# Side-chain replacements in an antibody Fv against a DRTGG domain

The starting design was an antibody Fv positioned across a mostly helical face of a DRTGG domain-containing protein from Bacteroidota.

Target: MKISEIEKLLEGRVVCCEHKMDLSFEIACASDLMSDVLTLSHDNVLLITGLNNVSTIRTAEMSDIHCVILARNKTANAEMLALAKELGIVIIECPYSVFRASGVLFQTGIKPIY

Starting design: VH: EVQLQESGPSLVKPSQTLSLTCSVTGDSSTNIIWNWIRKFPGNKLEYMGYINDSGITGYNPSLESRISITRDTSKNQYYLQLNSVTTEDTATYFCARWDILSDVYYWGQGTTLTVSS VL: QAVVTQESALTTSPGETVTLTCRSSTGPRALRYFGNWVQEKPDHLFTGLIGGMGIRLPGVPARFSGSLIGDKAALTITGAQTEDEAIYFCALLEKVPWVFGGGTKLTVL

In silico complex, binder last:
């Protein structure tokens, strides 16, 4: 599923790296525990989180995550946006809870890690 | 304040299993990686592996066949096991707590292990 | 796997500014965001100094600063003190396993 389609489905807004709207994802993970996210070994995982901290973007780079969905109307602060732009990591802001965002994406056939 | 203390034997014979304990006090945080690192004679540091808050482990490929990291959450203790040791495993062993959110890490005091016959 | 390279030794005097450098075989981008500096004092006392993005860690004296100079990470001690005599390790914390440099022995005479 492409970022452009995900943005629509989640009633979201892409706030970084808008030139990458054609990236697609088949696997997703939802977590606020960066210690778990860091351990992910799968390629091209879509991350759904409520943690709007620069550490989320640092962890995403460490785990080769290329798109982060911020749930619960969380917004990316200036530090997050600057790092995400530098690293080429897409950020989608979403009004949905982590549960609702995850549920919507799960119904499209995106697979969980476990 | 978070404090880490390594404990275990100071002398182990070749081919035996090394077992070390990291005892942690003052910690109540989440988003933590618990690491084992060793320093060889001559100032060379080697990252050995980690365990996270969920019990998931990751190991240095060079040690993967011999290493095991486990925990006891009720005791706030983290364990390193290294099988089939040789004299080249002689080092000072440290546990280290890495807080991913703040990028702050605390190192234990280290415990020196000599592998000798 | 990345190789992290540091000067083996440097000498300075109290009050002087000294700069330690760190290079990664994977280039300066990873060093900027995931390069860290750790100090080792006698009796295996390890203290984190500079975290990713050049951020000084809590409790670290203001004379320590991290930056990127060209293709290298740099630890600068502005107004070195005798207590700064130590071994300084550069570490790349981007991927497991973490990669350490060989350490720079700083002598303050």
């Amino acid at each position: 599923m492409k970022i452009s389609e995900i943005e629509k489905l989640l009633e979201g807004r892409v706030v970084c790296c808008e030139h990458k709207m054609d990236l697609s994802f088949e696997i997703a993970c939802a977590s606020d525990l960066m210690s778990d996210v860091l351990t992910l070994s799968h390629d091209n995982v879509l991350l759904i989180t409520g943690l709007n901290n620069v550490s989320t973007i640092r962890t995403a780079e460490m785990s080769d995550i290329h798109c982060v969905i911020l749930a619960r109307n969380k917004t990316a602060n200036a530090e997050m946006l600057a790092l995400a732009k530098e690293l080429g990591i897409v950020i989608i802001e979403c009004p949905y809870s982590v549960f609702r965002a995850s549920g919507v994406l799960f119904q499209t056939g995106i697979k969980p890690i476990y | 304040e978070v404090q880490l203390q390594e404990s275990g034997p100071s002398l182990v014979k070749p081919s035996q299993t090394l077992s070390l304990t990291c005892s942690v006090t003052g910690d109540s945080s989440t988003n933590i990686i618990w690491n084992w690192i060793r320093k060889f004679p001559g100032n060379k540091l080697e990252y050995m592996g980690y365990i996270n808050d969920s019990g998931i482990t990751g190991y240095n490929p060079s040690l993967e066949s011999r290493i095991s990291i486990t925990r006891d959450t009720s005791k706030n203790q983290y364990y390193l096991q290294l099988n089939s040791v040789t004299t080249e495993d002689t080092a000072t062993y440290f546990c280290a707590r890495w807080d991913i959110l703040s990028d702050v890490y605390y190192w234990g005091q280290g415990t020196t292990l000599t592998v000798s016959s | 796997q990345a190789v992290v390279t540091q000067e083996s030794a440097l000498t300075t005097s109290p009050g002087e500014t000294v700069t330690l450098t760190c290079r990664s075989s994977t280039g300066p981008r990873a060093l900027r965001y995931f390069g860290n500096w750790v100090q080792e004092k006698p009796d295996h006392l390890f203290t984190g100094l500079i975290g990713g993005m050049g951020i000084r860690l809590p409790g670290v004296p203001a004379r320590f600063s991290g930056s990127l100079i060209g293709d290298k990470a740099a630890l600068t001690i502005t107004g070195a003190q005798t207590e700064d005599e130590a071994i300084y390790f550069c570490a790349l914390l981007e991927k497991v396993p973490w990669v350490f440099g060989g350490g720079t022995k700083l002598t303050v005479l």

Every binding verdict here came from evaluating predicted structures, so neither structures nor outcomes were measured. Numbering is sequential along each chain. Binder residues carry a VH or VL label, and unlabelled residues belong to the target.

VH covered the stretch from Leu33 to Thr39, with VH Asn52 and VH Ser54 hydrogen-bonded to Asp36 and VH Ile100 resting against Met34, Ser35 and Leu38. VH Asp103 formed a salt bridge with Arg58. VL Phe34 lay against Arg58, Glu61 and Met62, while VL Tyr33 met Leu83, Glu86 and Leu87.

## Step 1: VH N31S / VL F34Y

The short version for N31S/F34Y: likely worse binding than the start. In CDR-H1, the shorter VH Ser31 kept the hydrogen bond to the Met34 backbone but gave up packing against Leu33 and Met34. In CDR-L1, VL Tyr34 lost the contact with Arg58. Either loss could have mattered, and the start remained the current lead.

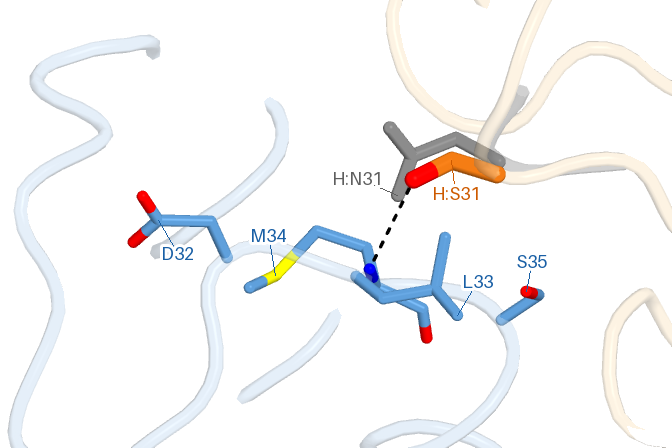
VH N31S near Asp32, Leu33, Met34 and Ser35, with the old side chain gray, the new one orange and target residues blue. The close-ups each come from a single predicted structure, whose polar contacts are dashed; some don't hold up in repeat predictions, and the text doesn't count them.

## Step 2: VH L101Y / VL K95H

I'd call L101Y/K95H a heavy loser for predicted binding. VH Leu101 in CDR-H3 had only grazed the target, whereas VL Lys95 in CDR-L3 had bonded to the Met62 backbone and paired with Asp64. A mostly neutral histidine would replace that charge poorly, but the variant could not be placed reliably, leaving the cause open.

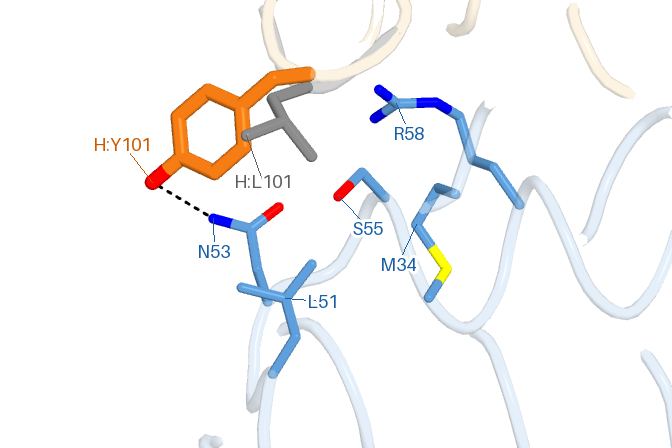
VH L101Y with Met34, Leu51, Asn53, Ser55 and Arg58.

## Step 3: VH S54Y

Per the model, S54Y probably impaired recognition of the target severely. VH Ser54 in CDR-H2 had offered its small hydroxyl to Asp36. Tyrosine holds its hydroxyl much farther out and may not have fitted, though no trustworthy complex emerged to confirm this.

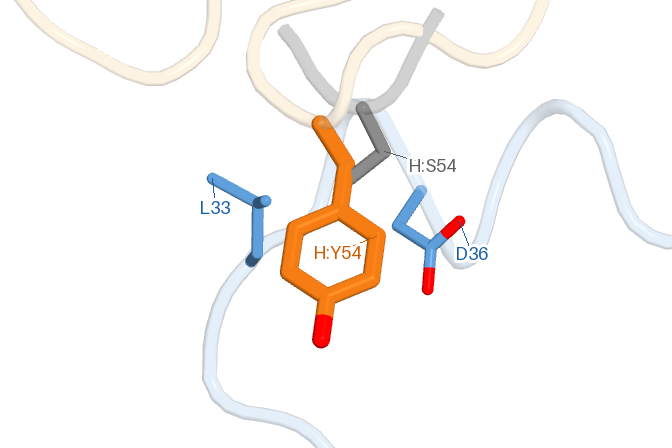
VH S54Y beside Leu33 and Asp36.

## Step 4: VH D53L/L101R

Following D53L/L101R, the binder was predicted to bind far more weakly. VH Asp53 had just brushed Ser35, and VH Leu101 had lightly touched Met34, Leu51, Asn53 and Ser55. Arginine may have been unwelcome in that partly nonpolar patch, but the binding geometry was uncertain and neither replacement was isolated.

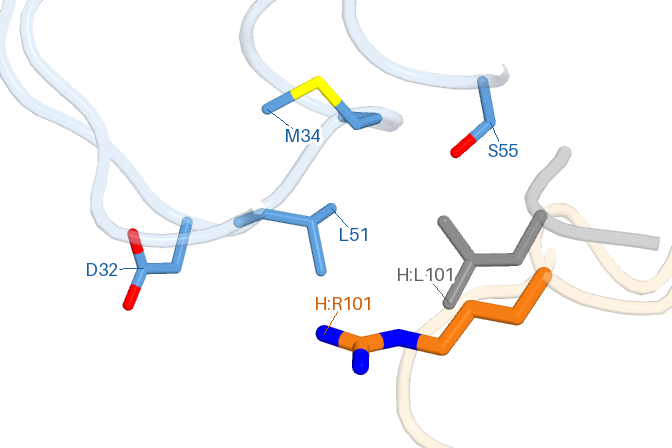
VH L101R laid onto the earlier design's pose, with Asp32, Met34, Leu51 and Ser55.

## Step 5: VH S54F

What S54F did, basically, was sharply reduce predicted binding. Phenylalanine cannot supply the hydrogen bond that VH Ser54 made to Asp36, and again no dependable arrangement was found. Together with step 3, this suggested that the position needed a small polar side chain.

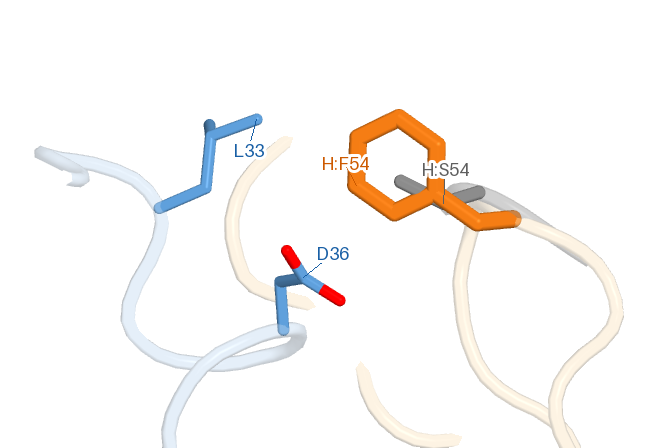
VH S54F beside Leu33 and Asp36.

## Step 6: VH S54T / VL R29V

The short version for S54T/R29V: likely much worse binding. Threonine retained a hydroxyl for Asp36 but added a methyl branch. Valine removed the long VL Arg29 side chain, which had lain against Leu87 and bonded to its backbone. With the variant's placement unresolved, either could have been responsible.

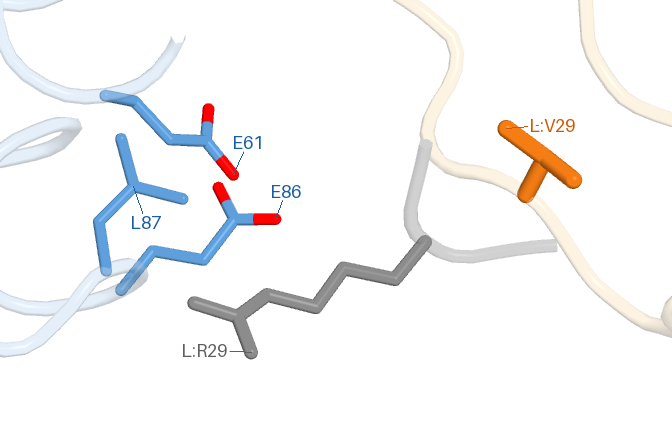
VL R29V with Glu61, Glu86 and Leu87.

## Step 7: VL Y33F/K95L

I'd call Y33F/K95L a loser for modelled binding. VL Phe33 kept Leu87 but exchanged Leu83 and Glu86 for Arg58 and Glu61. VL Leu95 settled against Leu38 and Thr39, without the lysine's links to Met62 and Asp64. The new packing apparently did not repay the losses.

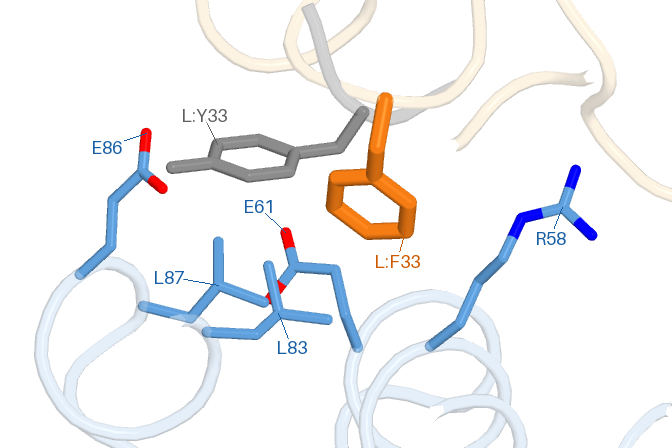
VL Y33F among Arg58, Glu61, Leu83, Glu86 and Leu87.

## Step 8: VH Y50N / VL R29F

Per the model, Y50N/R29F probably left recognition about intact. VH Tyr50 had touched Thr39 and VL Arg29 had held Leu87, but neither successor made a lasting contact. The VL Arg32 salt bridge to Glu86 also went. New contacts from VL Met53 to Arg58 and VL Lys95 to the Leu40 backbone may have compensated. The start stayed the current lead.

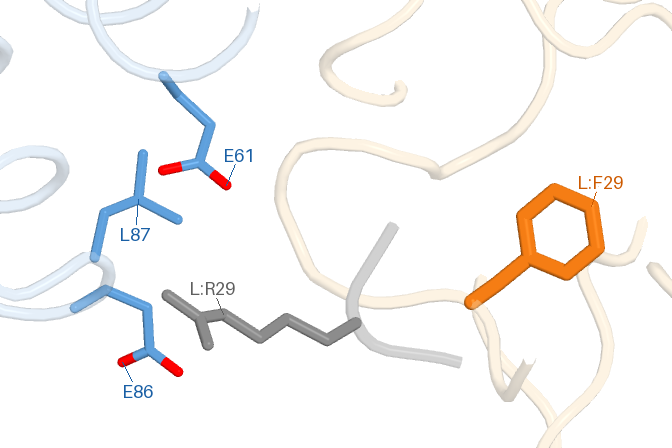
VL R29F with Glu61, Glu86 and Leu87.

## Step 9: VL G35L/P97F

Following G35L/P97F, the binder was expected to bind more strongly. Neither position, in CDR-L1 and CDR-L3 respectively, engaged the target consistently before or after. Nearby, the VL Tyr33 backbone gained a hydrogen bond to Arg58, VL Met53 reached Arg58 and VL Val96 reached Leu38. VL Glu94 also ceased to sit near the like-charged Glu61, although some VH packing was lost.

Exchanging flexible glycine and constrained proline for large nonpolar residues plausibly reshaped the loops. Both replacements were carried into the current lead.

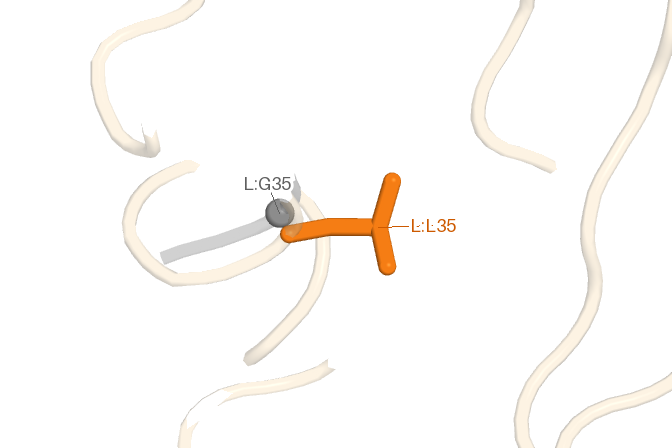
VL G35L, with no target residue near enough to be drawn.

## Step 10: VH D53E / VL Y33N

What D53E/Y33N did, basically, was boost predicted binding. VH Glu53 preserved the hydrogen bond to Ser35 that aspartate had by then acquired. VL Asn33 kept the backbone bond to Arg58 and the Leu83 contact, while trading ring packing against Glu86 and Leu87 for a hydrogen bond to Glu86.

An amide is a natural partner for a carboxylate, but VH Asn31 also gained a bond to the Ser35 backbone and VL Met53 reached Val54, so the credit could not be divided. This variant became the current lead.

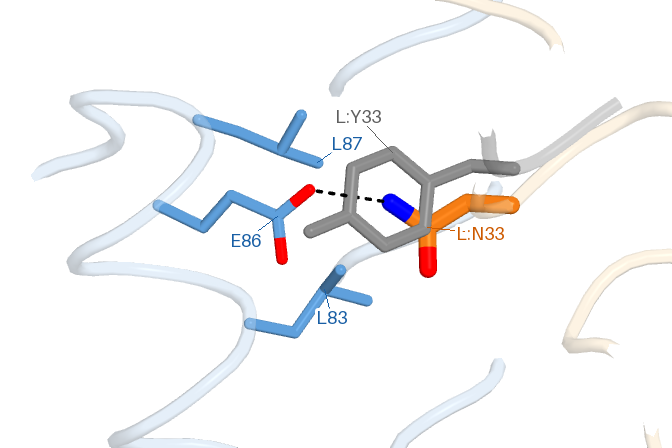
VL Y33N beside Leu83, Glu86 and Leu87.

## Step 11: VH N31D / VL N33Y

The short version for N31D/N33Y: likely worse binding than the current lead. VH Asp31 kept the bonds to the target backbone and added contacts with Met34 and Ser35, while the restored VL Tyr33 regained its packing. However, VH Glu53 lost Ser35 and VL Met53 lost Val54. An extra negative charge near Asp32 and Asp36 may have been costly, though the contacts alone did not explain the decline.

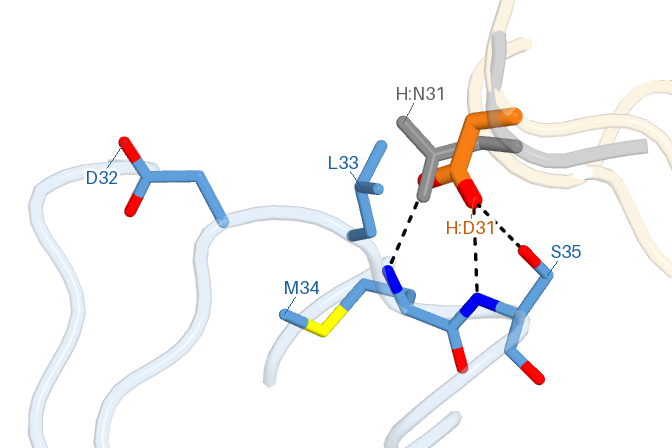
VH N31D with Asp32, Leu33, Met34 and Ser35.

## Step 12: VL F34V

I'd call F34V a loser by a wide margin for computed binding. The VL Phe34 ring had spanned Arg58, Glu61 and Met62, whereas valine reached only Met62. Neighbouring VL Asn33 also lost its hold on Arg58, Leu83 and Glu86. The ring therefore seemed both to cover the helix and to brace its own loop.

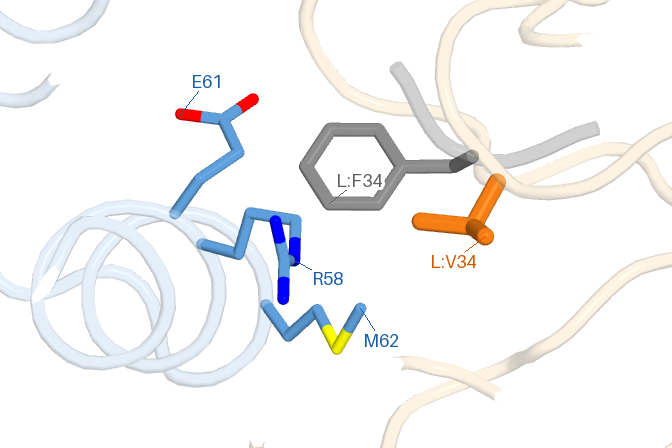
VL F34V facing Arg58, Glu61 and Met62.

## Step 13: VH I56T

Per the model, I56T probably left recognition much as it was. Threonine lay against Thr39 as VH Ile56 had, although VH Asn31 lost its bond to the Ser35 backbone. Either branched side chain seemed adequate at this CDR-H2 position. The current lead kept isoleucine.

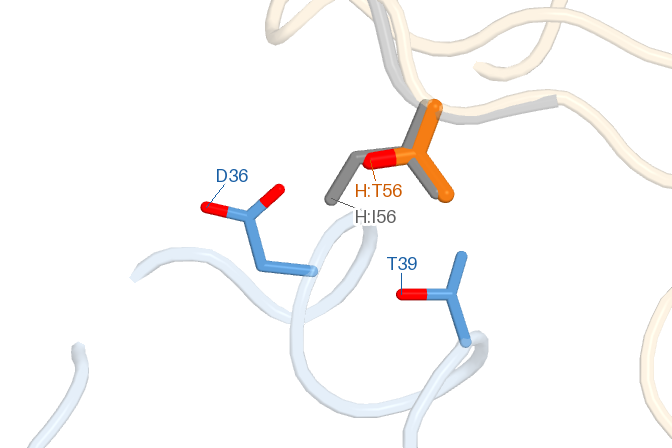
VH I56T near Asp36 and Thr39.

## Step 14: VH N52H

Following N52H, the binder was predicted to bind much more weakly. VH Asn52 had bonded to Asp36 and the Ser35 backbone. Histidine still engaged both residues and added Thr39, but its neighbours let go: VH Tyr50 of Thr39, VH Glu53 of Ser35 and VH Ser54 of Asp36. The bulkier ring probably disturbed the close fit of CDR-H2.

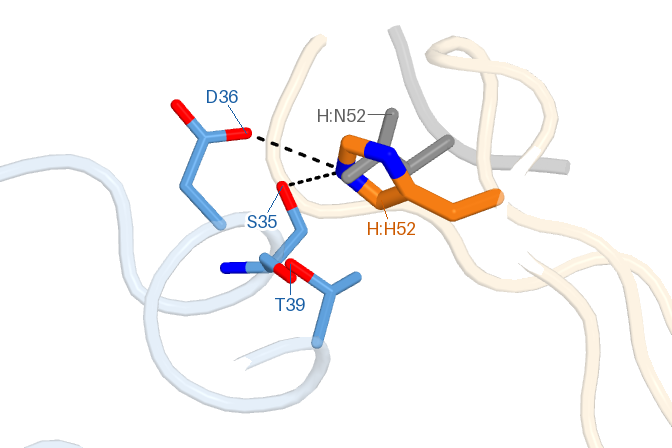
VH N52H with Ser35, Asp36 and Thr39.

## Step 15: VH N31H / VL F34H

What N31H/F34H did, basically, was greatly reduce modelled binding. VH His31 added packing against Met34 but lost the bond to the Ser35 backbone. VL His34 gained a hydrogen bond to Glu61 but left Arg58, and VL Asn33 slipped off Leu83. The missing Arg58 contact echoed steps 1 and 12, although either histidine could have contributed.

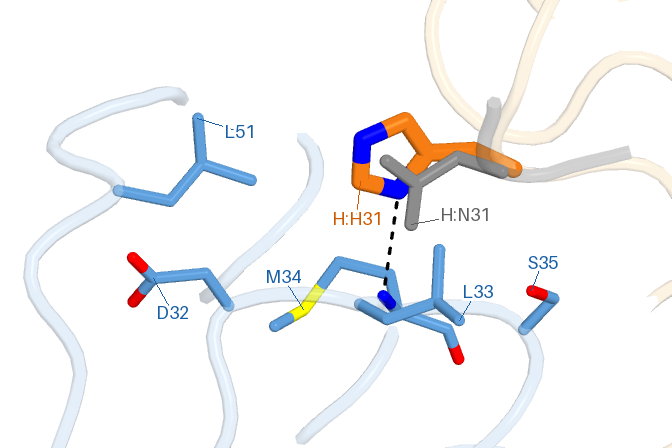
VH N31H with Asp32, Leu33, Met34, Ser35 and Leu51.

## Step 16: VH I33L/L101D

The short version for I33L/L101D: likely far worse binding. VH Ile33 had rested against Ser35, which leucine hardly reached. VH Asp101 replaced glancing contacts with a hydrogen bond to Ser55, while VH Glu53 lost Ser35 and VL Met53 lost Arg58. Stripping water from a carboxylate near Leu51 may have cost more than the new bond returned.

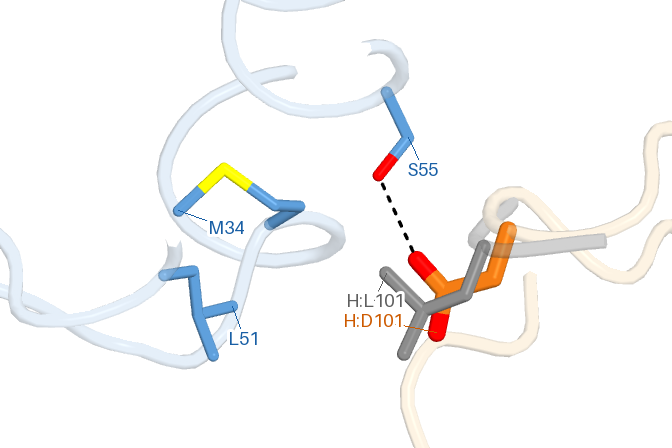
VH L101D near Met34, Leu51 and Ser55.

## Step 17: VH I100Y / VL F34Y

I'd call I100Y/F34Y a major loser for expected binding. VH Ile100 had fitted against Met34, Ser35 and Leu38, and VL Phe34 against Arg58, Glu61 and Met62. Added bulk and polarity could have upset either patch, but there was no credible model of the complex to inspect. The step 10 design remained the current lead.

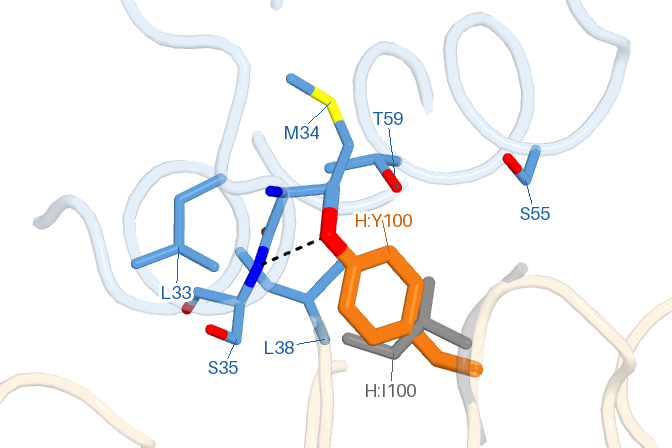
VH I100Y with Leu33, Met34, Ser35, Leu38, Ser55 and Thr59.

## Step 18: VL W98L

Per the model, W98L probably enhanced recognition of the target. Neither residue at this CDR-L3 position made a persistent target contact. Across the interface, VH Asn31 switched a hydrogen bond from the backbone of Ser35 to that of Asp32. That exchange did not clearly explain the gain, which may have come from repacking between VH and VL. The replacement was kept.

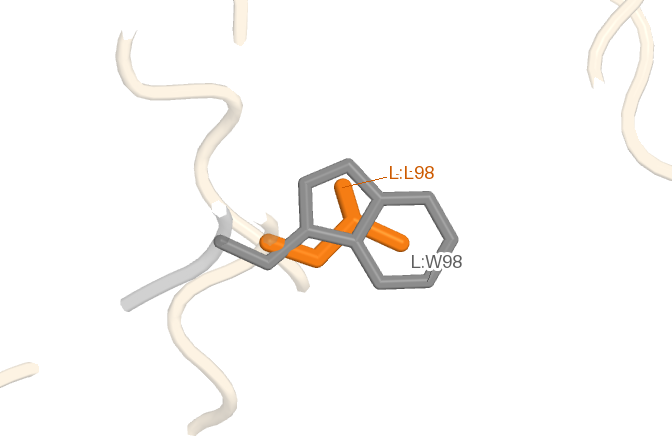
VL W98L, with no target residue near enough to be drawn.

## The final design

The best design combined VH D53E with VL Y33N/G35L/P97F/W98L. It was predicted to bind far better than the start, and its interface was modelled with confidence.

Final design: VH: EVQLQESGPSLVKPSQTLSLTCSVTGDSSTNIIWNWIRKFPGNKLEYMGYINESGITGYNPSLESRISITRDTSKNQYYLQLNSVTTEDTATYFCARWDILSDVYYWGQGTTLTVSS VL: QAVVTQESALTTSPGETVTLTCRSSTGPRALRNFLNWVQEKPDHLFTGLIGGMGIRLPGVPARFSGSLIGDKAALTITGAQTEDEAIYFCALLEKVFLVFGGGTKLTVL

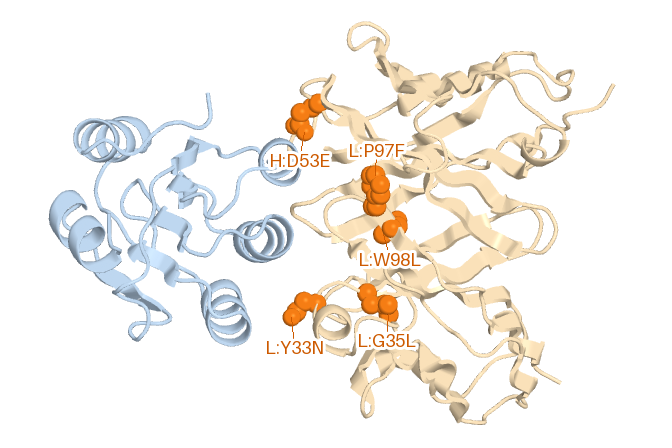
The whole final complex, with the target pale blue, the binder pale orange and side chains that differ from the start as orange spheres.

## What this target wants from a binder

Around Ser35 and Asp36, the predictions favored compact hydrogen-bonding side chains at VH Asn52 and VH Ser54, supported by VH Glu53 and by VH Asn31 along the target backbone. Nonpolar VH Ile100 covered Met34 and Leu38, with VH Trp98 also meeting Leu38. Over Arg58, Glu61 and Met62, they favored the plain aromatic ring of VL Phe34, with acidic VH Asp103 pairing with Arg58. Glu86 was met by basic VL Arg32 and the amide of VL Asn33.

The clearest things to avoid were rings at VH positions 52 and 54 and a small side chain such as valine at VL position 34. Replacing VH Asn31, VH Ile100, VH Leu101 or VL Lys95 also lowered predicted binding, but these were only tested alongside other replacements. VH position 56 tolerated threonine.

Overall, the predictions favored preserving the central contacts while adjusting the residues behind them, as with VL Leu35 and VL Phe97 together and VL Leu98 alone. Extra contacts at one position were a poor guide when its neighbours lost theirs.